Substitutions in a helical minibinder against chicken transthyretin

Target, transthyretin from Gallus gallus: APLVSHGSVDSKCPLMVKVLDAVRGSPAANVAVKVFKKAADGTWQDFATGKTTEFGEIHELTTEEQFVEGVYRVEFDTSSYWKGLGLSPFHEYADVVFTANDSGHRHYTIAALLSPFSYSTTAVVSDPQE

Starting binder, 82 residues: HHGMTEEERQFRVRMLRRAARRVLGNMIEYYRNAGPEHQPRYAESFNIAAQMMRQHAEASGSERFLRLVERAAREFRRVMSQ

Structure prediction before any mutation:
């Protein structure tokens, strides 16, 4: 039996990424993403990894249970992306560092808009009861 | 001095607006060209991108950028109703 709902972006996905390519005007597919959580000693520990789909999204980075309060770093491997398209990017990576769930549990979309020499990031934060 | 000049800021806003036009316009076409069973997923993808661009437009203070994003959103709603 199909146990996973296709097309759902929000019901069990507390941390999602969305990556867009500003040059081609499209989702950025196959971007490798690493997520780290800051440990008590101040170091970054591996938390999750994934690769963006044809929609530029990753929906299965973590679970509600794992995604506790903390400081997280989302790292997009943008240089490999641009090099794969035959372009020479300026940045090695794009990072987004944020505190999650300190005002109650929320769902986060960490979004990046990529160009070879520039990137912009934003967050869409929602209450999962909606 | 240590900040961005107004001309540099306006240039960056124009580049973001142009990126938004290209991305949102293309994603409407992806929806149009998708088979009916895939269209809900494309609509979800568009809505996430449009929300992202709306936040950039609001942060920029550019009414032109915000109007572009809202126009794309209205156009997409019309396309979905066809």
């Amino acid at each position: 039996a199909p146990l996973v709902s296709h097309g759902s972006v929000d019901s069990k996905c507390p941390l999602m990424v969305k990556v867009l390519d500003a040059v081609r005007g499209s989702p950025a597919a196959n971007v490798a993403v690493k997520v780290f959580k800051k440990a008590a000693d101040g170091t970054w520990q591996d938390f999750a990894t994934g690769k963006t789909t044809e929609f530029g999204e990753i929906h299965e980075l973590t679970t509600e249970e794992q995604f506790v309060e903390g400081v997280y770093r989302v790292e997009f491997d943008t240089s490999s992306y641009w090099k794969g398209l035959g372009l020479s990017p300026f940045h090695e990576y794009a990072d987004v560092v944020f505190t999650a769930n300190d005002s109650g549990h929320r769902h986060y979309t960490i979004a990046a808009l990529l160009s070879p020499f520039s990137y912009s990031t934003t967050a869409v934060v929602s209450d999962p009861q909606e | 001095h240590h900040g961005m000049t107004e001309e540099e800021r306006q240039f960056r806003v124009r580049m973001l607006r142009r990126a938004a036009r290209r991305v949102l316009g293309n994603m409407i076409e992806y929806y149009r060209n998708a088979g009916p069973e895939h269209q809900p997923r494309y609509a979800e993808s568009f809505n996430i991108a449009a929300q992202m661009m709306r936040q950039h437009a609001e942060a920029s203070g550019s009414e032109r950028f915000l109007r572009l994003v809202e126009r794309a959103a209205r156009e997409f709603r019309r396309v979905m109703s066809q």

The site lay on the target's β-strands and the loop formed by its Ala22, Val23 and Arg24. Binder helix 1 covered target Leu20, Ala22 and Gly25, with binder Arg22 and Asn26 hydrogen bonding to the backbone there. Helix 2 ran from target Phe55 and Glu57, past Lys18, to a strand surface around Leu113 and Thr122. Every structure and binding effect described here was computed, and none was measured. Each mutant was built on the current lead, initially the starting binder, and compared with it.

1. Tyr30→Leu + Glu44→Asp gave a poorer predicted binder. In helix 1, binder Tyr30 had grazed target Gly25, Ser26 and Pro27, whereas leucine only brushed Pro27. Position 44, in helix 2, made no lasting contact with either side chain. Elsewhere, binder Asn26 gained a hydrogen bond to the target Arg24 backbone, but binder Ser45 lost its backbone hydrogen bond to target Lys18, and binder Met52 left target Leu20. These indirect losses may explain the decline. Neither substitution was kept.

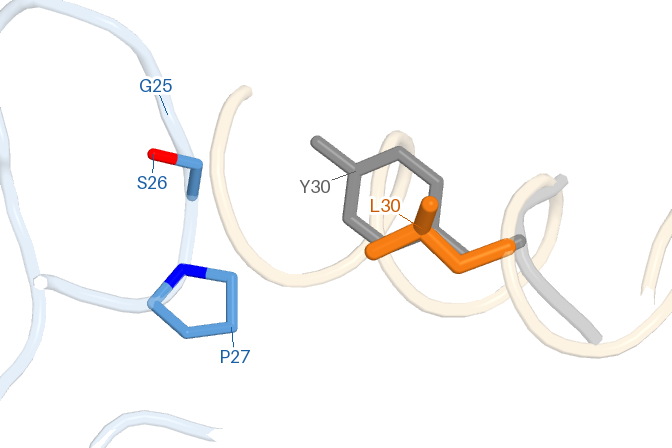
Binder Tyr30→Leu beside target Gly25, Ser26 and Pro27, with the old side chain in gray, the new one in orange and target residues in blue. Each close-up shows one of several predicted models, with close polar atoms joined by dashes; only those that persist from model to model count as bonds in the text.

2. With Arg41→Val + Gln55→Arg, computed binding went down sharply. Both positions lay in helix 2. Binder Arg41 had rested against target Phe55, formed a salt bridge with Glu57 and hydrogen bonded to His59, while binder Gln55 had hydrogen bonded to target Thr122 and the Ala123 backbone. The mutant could not be placed reliably, so its contacts were unknown. Valine lacks arginine's reach and charge, a plausible cost, but the change at 55 could also have contributed. The starting binder remained the current lead.

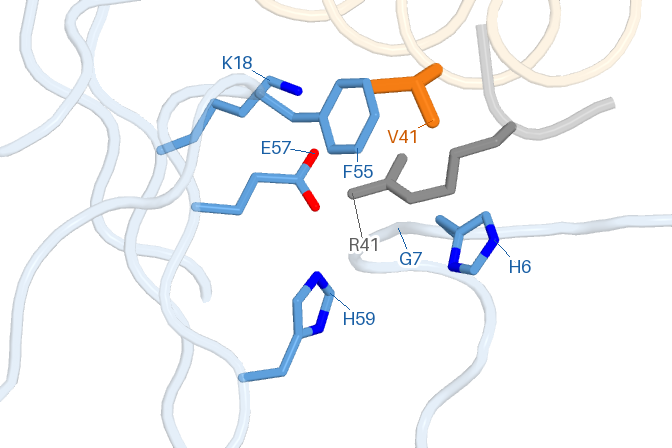
Binder Arg41→Val with target Lys18, Phe55, Glu57 and His59.

3. Met53→Tyr was predicted to bind better. This helix 2 position lay against target Leu113 both before and after, and a broad, rigid ring may have covered the leucine more effectively than flexible methionine. The binder also shifted on the target. Its Arg22 and Asn26 gained hydrogen bonds to the backbone of target Val23 and Arg24, respectively, and its own Val23 moved from target Leu20 to Ala22. Binder Ala19 drew back from target Ala22, and binder Ser45 lost its backbone bond to target Lys18. The benefit could therefore have come partly from the new seating on the loop. This mutant became the current lead.

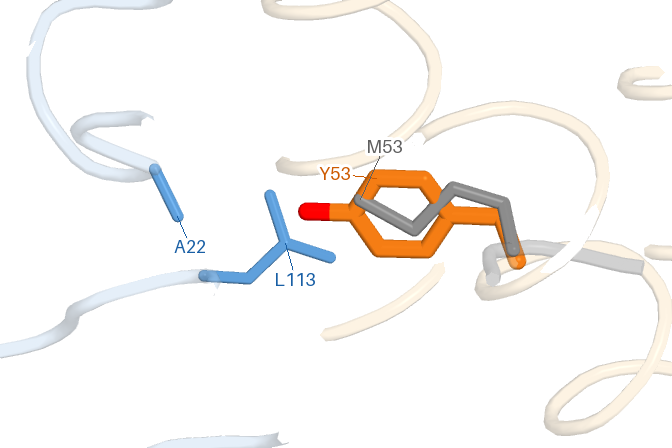
Binder Met53→Tyr with target Ala22 and Leu113, the previous binder superimposed on the new pose.

4. Arg41→Tyr + Tyr42→Ile made a far poorer predicted binder. In the current lead, these helix 2 neighbours both touched target Phe55, and binder Arg41 also had a salt bridge to target Glu57 and a backbone hydrogen bond to target Lys18. No trustworthy model of the mutant complex emerged. Removing a positive charge and an adjacent aromatic contact together may have unseated this end of the helix, although the two effects could not be separated. The pair was dropped.

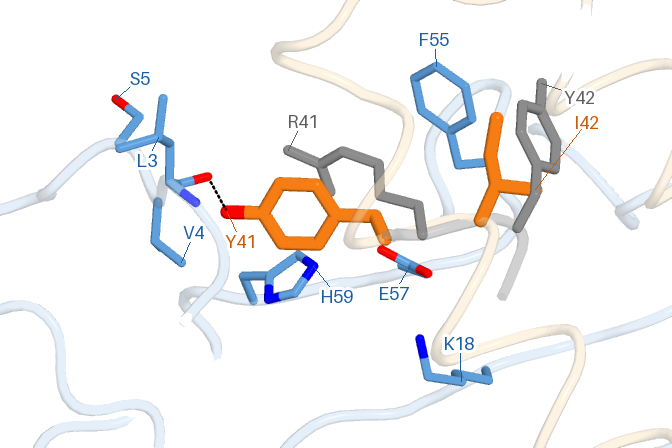
Binder Arg41→Tyr + Tyr42→Ile near target Lys18, Phe55, Glu57 and His59.

5. For Ala19→Glu + Arg41→His, computed binding went up. In helix 1, binder Ala19 had scarcely reached target Ala22, and the longer glutamate settled against it, presumably through its methylene groups. Binder His41 preserved the contacts with target Phe55 and Glu57 and the backbone bond to Lys18, with a hydrogen bond to Glu57 replacing the salt bridge. Binder Gln51 also gained a hydrogen bond to target Thr122, while binder Ser45 lost its close packing against target Lys18. Fuller coverage of the loop was one possible reason, but this mutant isolated neither substitution. Both were carried forward.

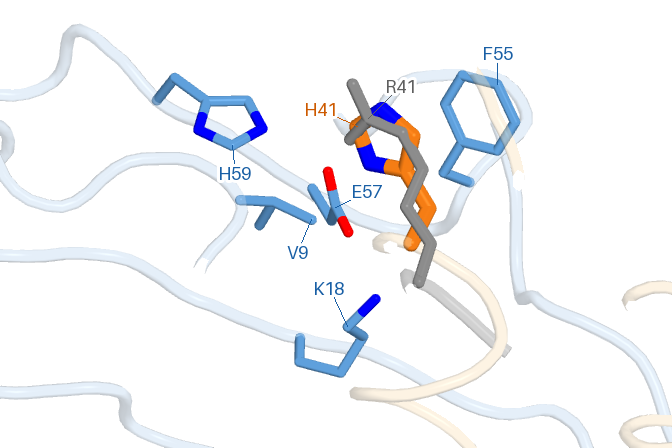
Binder Arg41→His among target Val9, Lys18, Phe55, Glu57 and His59.

6. Tyr30→Leu, now alone, left computed binding about the same. The binder's tyrosine had lain against target Ser26 and Pro27, and leucine retained only Ser26. Binder Met27 picked up target Leu20 and Gly25, and binder Tyr42 reached target Pro27. Among the losses was the hydrogen bond from binder Asn26 to the target Gly25 backbone. Other side chains seemed to compensate for the missing ring, and the current lead was unchanged.

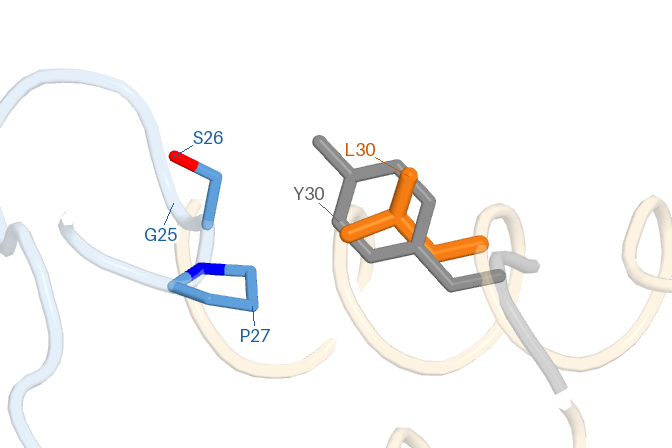
Binder Tyr30→Leu next to target Gly25, Ser26 and Pro27.

7. The Asn26→Thr + Ser45→Gln mutant was predicted to bind much worse. Binder Asn26, in helix 1, had hydrogen bonded to the backbone of target Arg24 and Gly25, and binder Ser45, in helix 2, to target Lys18. The mutant's placement was too uncertain to show what replaced these bonds. Short, branched threonine may have failed to span the backbone as the amide did, or glutamine may have been too long for the space beside the lysine. Neither was retained.

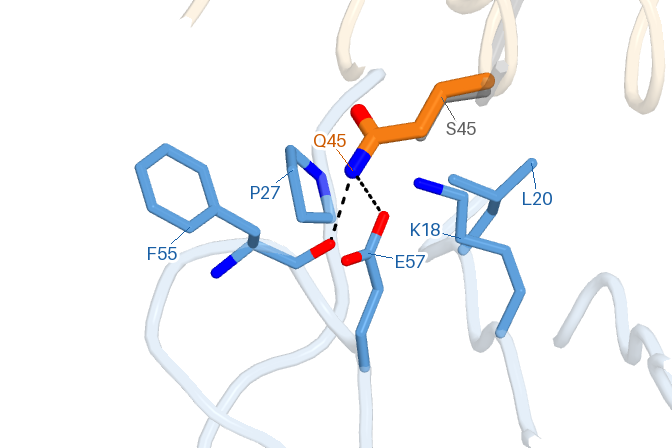
Binder Ser45→Gln with target Lys18, Leu20, Pro27, Phe55 and Glu57.

8. Met27→Phe + Gln51→Leu yielded a slightly better predicted binder. In helix 1, binder Met27 had contacted target Ser26, whereas phenylalanine extended to Leu20 and Pro27 as well, nonpolar partners suited to an aromatic ring. In helix 2, binder Leu51 gave up the glutamine's hydrogen bond to target Thr122 and only skimmed Thr122 and Val124. Binder Tyr30 traded its contact with target Pro27 for a hydrogen bond to the Gly25 backbone. Added hydrophobic contact may have narrowly outweighed the losses, though neither substitution was tested alone. The double mutant became the current lead.

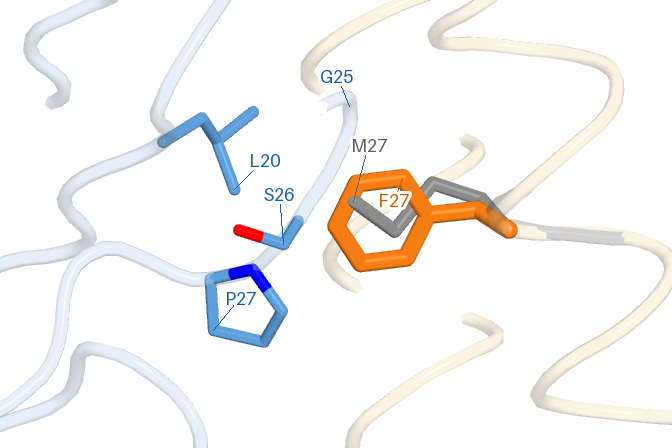
Binder Met27→Phe with target Leu20, Gly25, Ser26 and Pro27.

9. After Asn26→Thr + His41→Tyr, computed binding went down. Binder Thr26 still touched target Gly25 but lacked the asparagine's hydrogen bonds to the Arg24 and Gly25 backbone. Binder Tyr41 stayed against target Phe55 and Glu57 and added Val9, yet lost the hydrogen bond to Glu57. Binder Tyr30 also lost its bond to target Gly25, and binder Glu44 its salt bridge with target Lys18. The extra packing apparently did not repay the lost polar interactions, and the mutant was set aside.

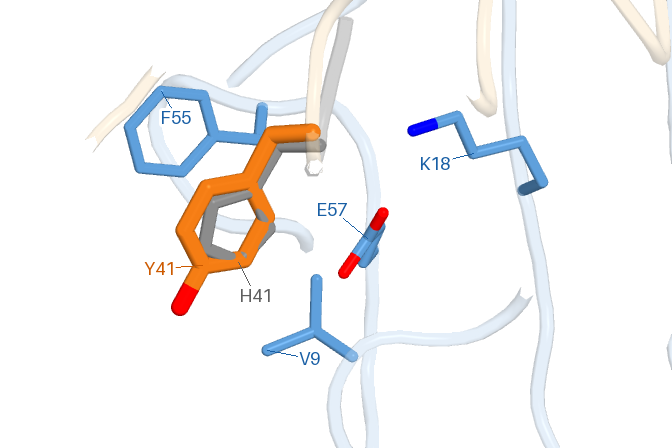
Binder His41→Tyr beside target Val9, Lys18, Phe55 and Glu57.

10. His41→Arg, a return to the starting residue, was predicted to bind about as well as the current lead. The binder's arginine kept the backbone bond to target Lys18 and the contacts with Phe55 and Glu57, without histidine's hydrogen bond to Glu57. That bond thus appeared dispensable here. The result also hinted that binder Glu19 had mattered more in mutant 5, although the background had since changed. Histidine stayed.

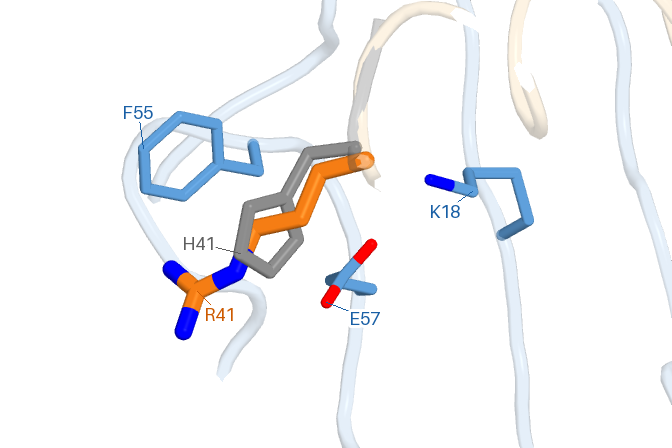
Binder His41→Arg with target Lys18, Phe55 and Glu57.

11. Glu44→Asp + Met52→Ile made no appreciable difference to computed binding. In helix 2, binder Asp44 kept the glutamate's salt bridge to target Lys18, as well as its proximity to the like-charged target Glu57. Binder Ile52 held on to target Leu113 and Thr122 but no longer reached Ser120 and Thr121. Meanwhile, binder Ile48 gained contact with target Ala111, and binder Tyr30 with target Gly25. Preserving the charge at one position and the hydrophobic character at the other seemed sufficient. The pair was not adopted.

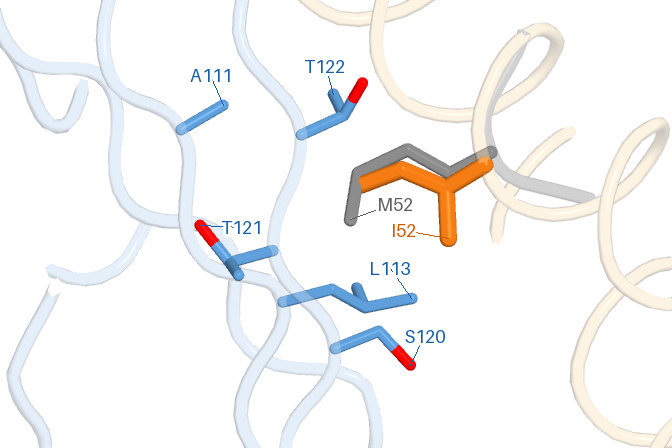
Binder Met52→Ile over target Ala111, Leu113, Ser120, Thr121 and Thr122.

12. Tyr30→Leu, this time with binder Phe27 present, gave a comparable predicted binder. Tyrosine had hydrogen bonded to the target Gly25 backbone and leaned on Ser26, while leucine made only glancing contact with that stretch. Binder Asn26 lost its own bond to target Gly25, but binder Phe27 and Tyr42 gained contacts with target Gly25 and Pro27, respectively, perhaps making up the difference. The current lead kept its tyrosine.

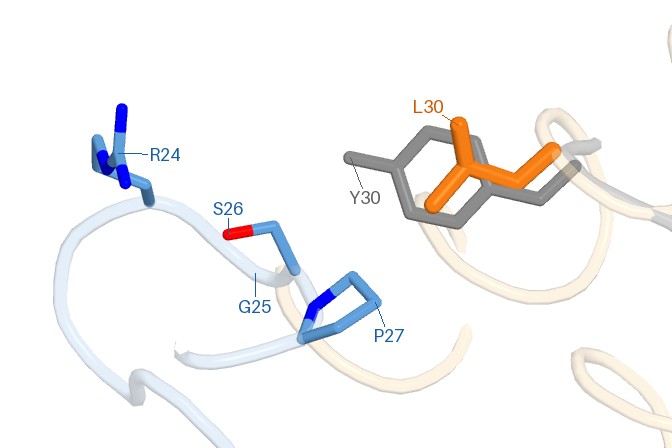
Binder Tyr30→Leu along target Arg24, Gly25, Ser26 and Pro27.

13. Asn26→Ser + Phe27→Tyr was predicted to bind worse. Binder Ser26 kept the hydrogen bond to the backbone of target Gly25 but not that to Arg24. Binder Tyr27 retained the ring's contacts with target Leu20, Ser26 and Pro27 and added a hydrogen bond to the Ser26 backbone, while binder Val23 came away from target Gly25. A looser hold on the loop was a plausible cause, though a cost of burying the new hydroxyl could not be excluded. Both substitutions were discarded.

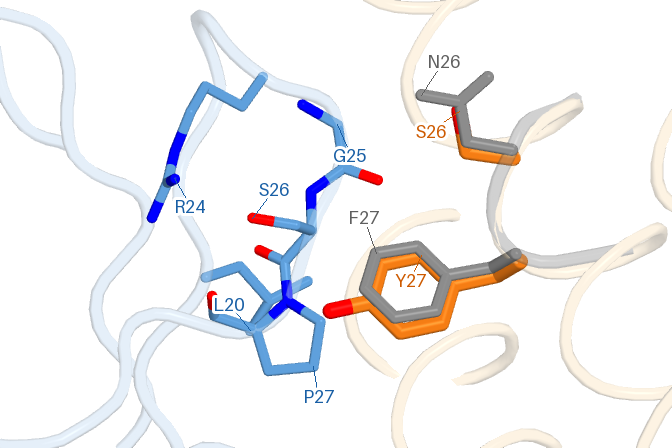
Binder Asn26→Ser + Phe27→Tyr with target Leu20, Arg24, Gly25, Ser26 and Pro27.

14. With Gln55→Met, computed binding held roughly steady. Binder Gln55, in helix 2, had only marginal contact with target Thr122 in the current lead, and methionine found no consistent partner. Farther away, binder Pro40 gained contacts with target Gly7 and Val9, and binder His41 with Val9, without evident benefit. Position 55 seemed peripheral in this pose, and glutamine was retained.

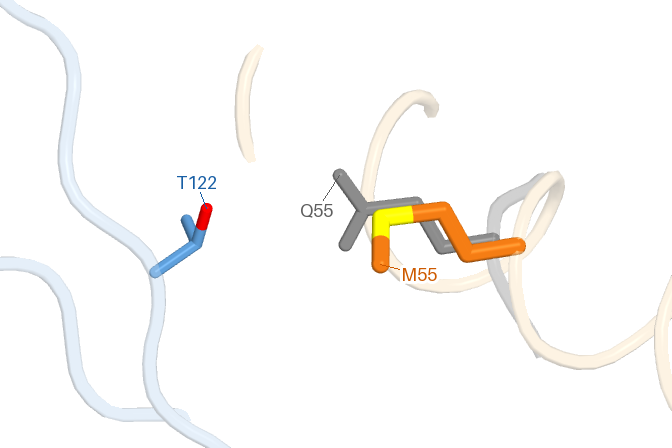
Binder Gln55→Met near target Thr122.

The best of the series was mutant 8, which carried Ala19→Glu + Met27→Phe + Arg41→His + Gln51→Leu + Met53→Tyr. It was a far better predicted binder than the start, and its interface was modelled with confidence.

Final binder: HHGMTEEERQFRVRMLRREARRVLGNFIEYYRNAGPEHQPHYAESFNIAALMYRQHAEASGSERFLRLVERAAREFRRVMSQ

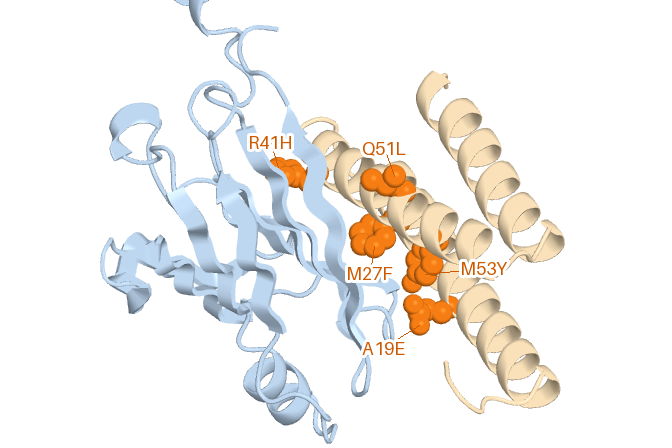
The whole final complex, with the target in pale blue, the binder in pale orange and the side chains that differ from the start as orange spheres.

Along helix 1, the predictions favored hydrogen bonds to the target backbone from Ala22 to Gly25, supplied by binder Arg22 and Asn26, with close packing around them. Binder Glu19 and Val23 covered target Ala22, and an aromatic ring at binder position 27 reached target Leu20 and Pro27. The substitutions at 19 and 27, however, each arrived with a partner.

Along helix 2, they favored histidine or arginine at 41, facing target Phe55 and Glu57, with aromatic binder Tyr42 alongside. A small hydrogen-bonding residue at 45 and an acid at 44 engaged target Lys18. A hydrophobic residue at 52 and tyrosine at 53 covered target Leu113, and that tyrosine was the only substitution to raise computed binding when tested alone. Binder positions 30 and 55 tolerated nonpolar replacements in the later leads.

The predictions argued against shortening binder Asn26 to serine or threonine, placing valine or tyrosine at 41, removing the ring at 42 and enlarging Ser45. Each of these was tested only in a double mutant, so the caution was firmest at positions 26 and 41, where the drop in computed binding recurred with different partners.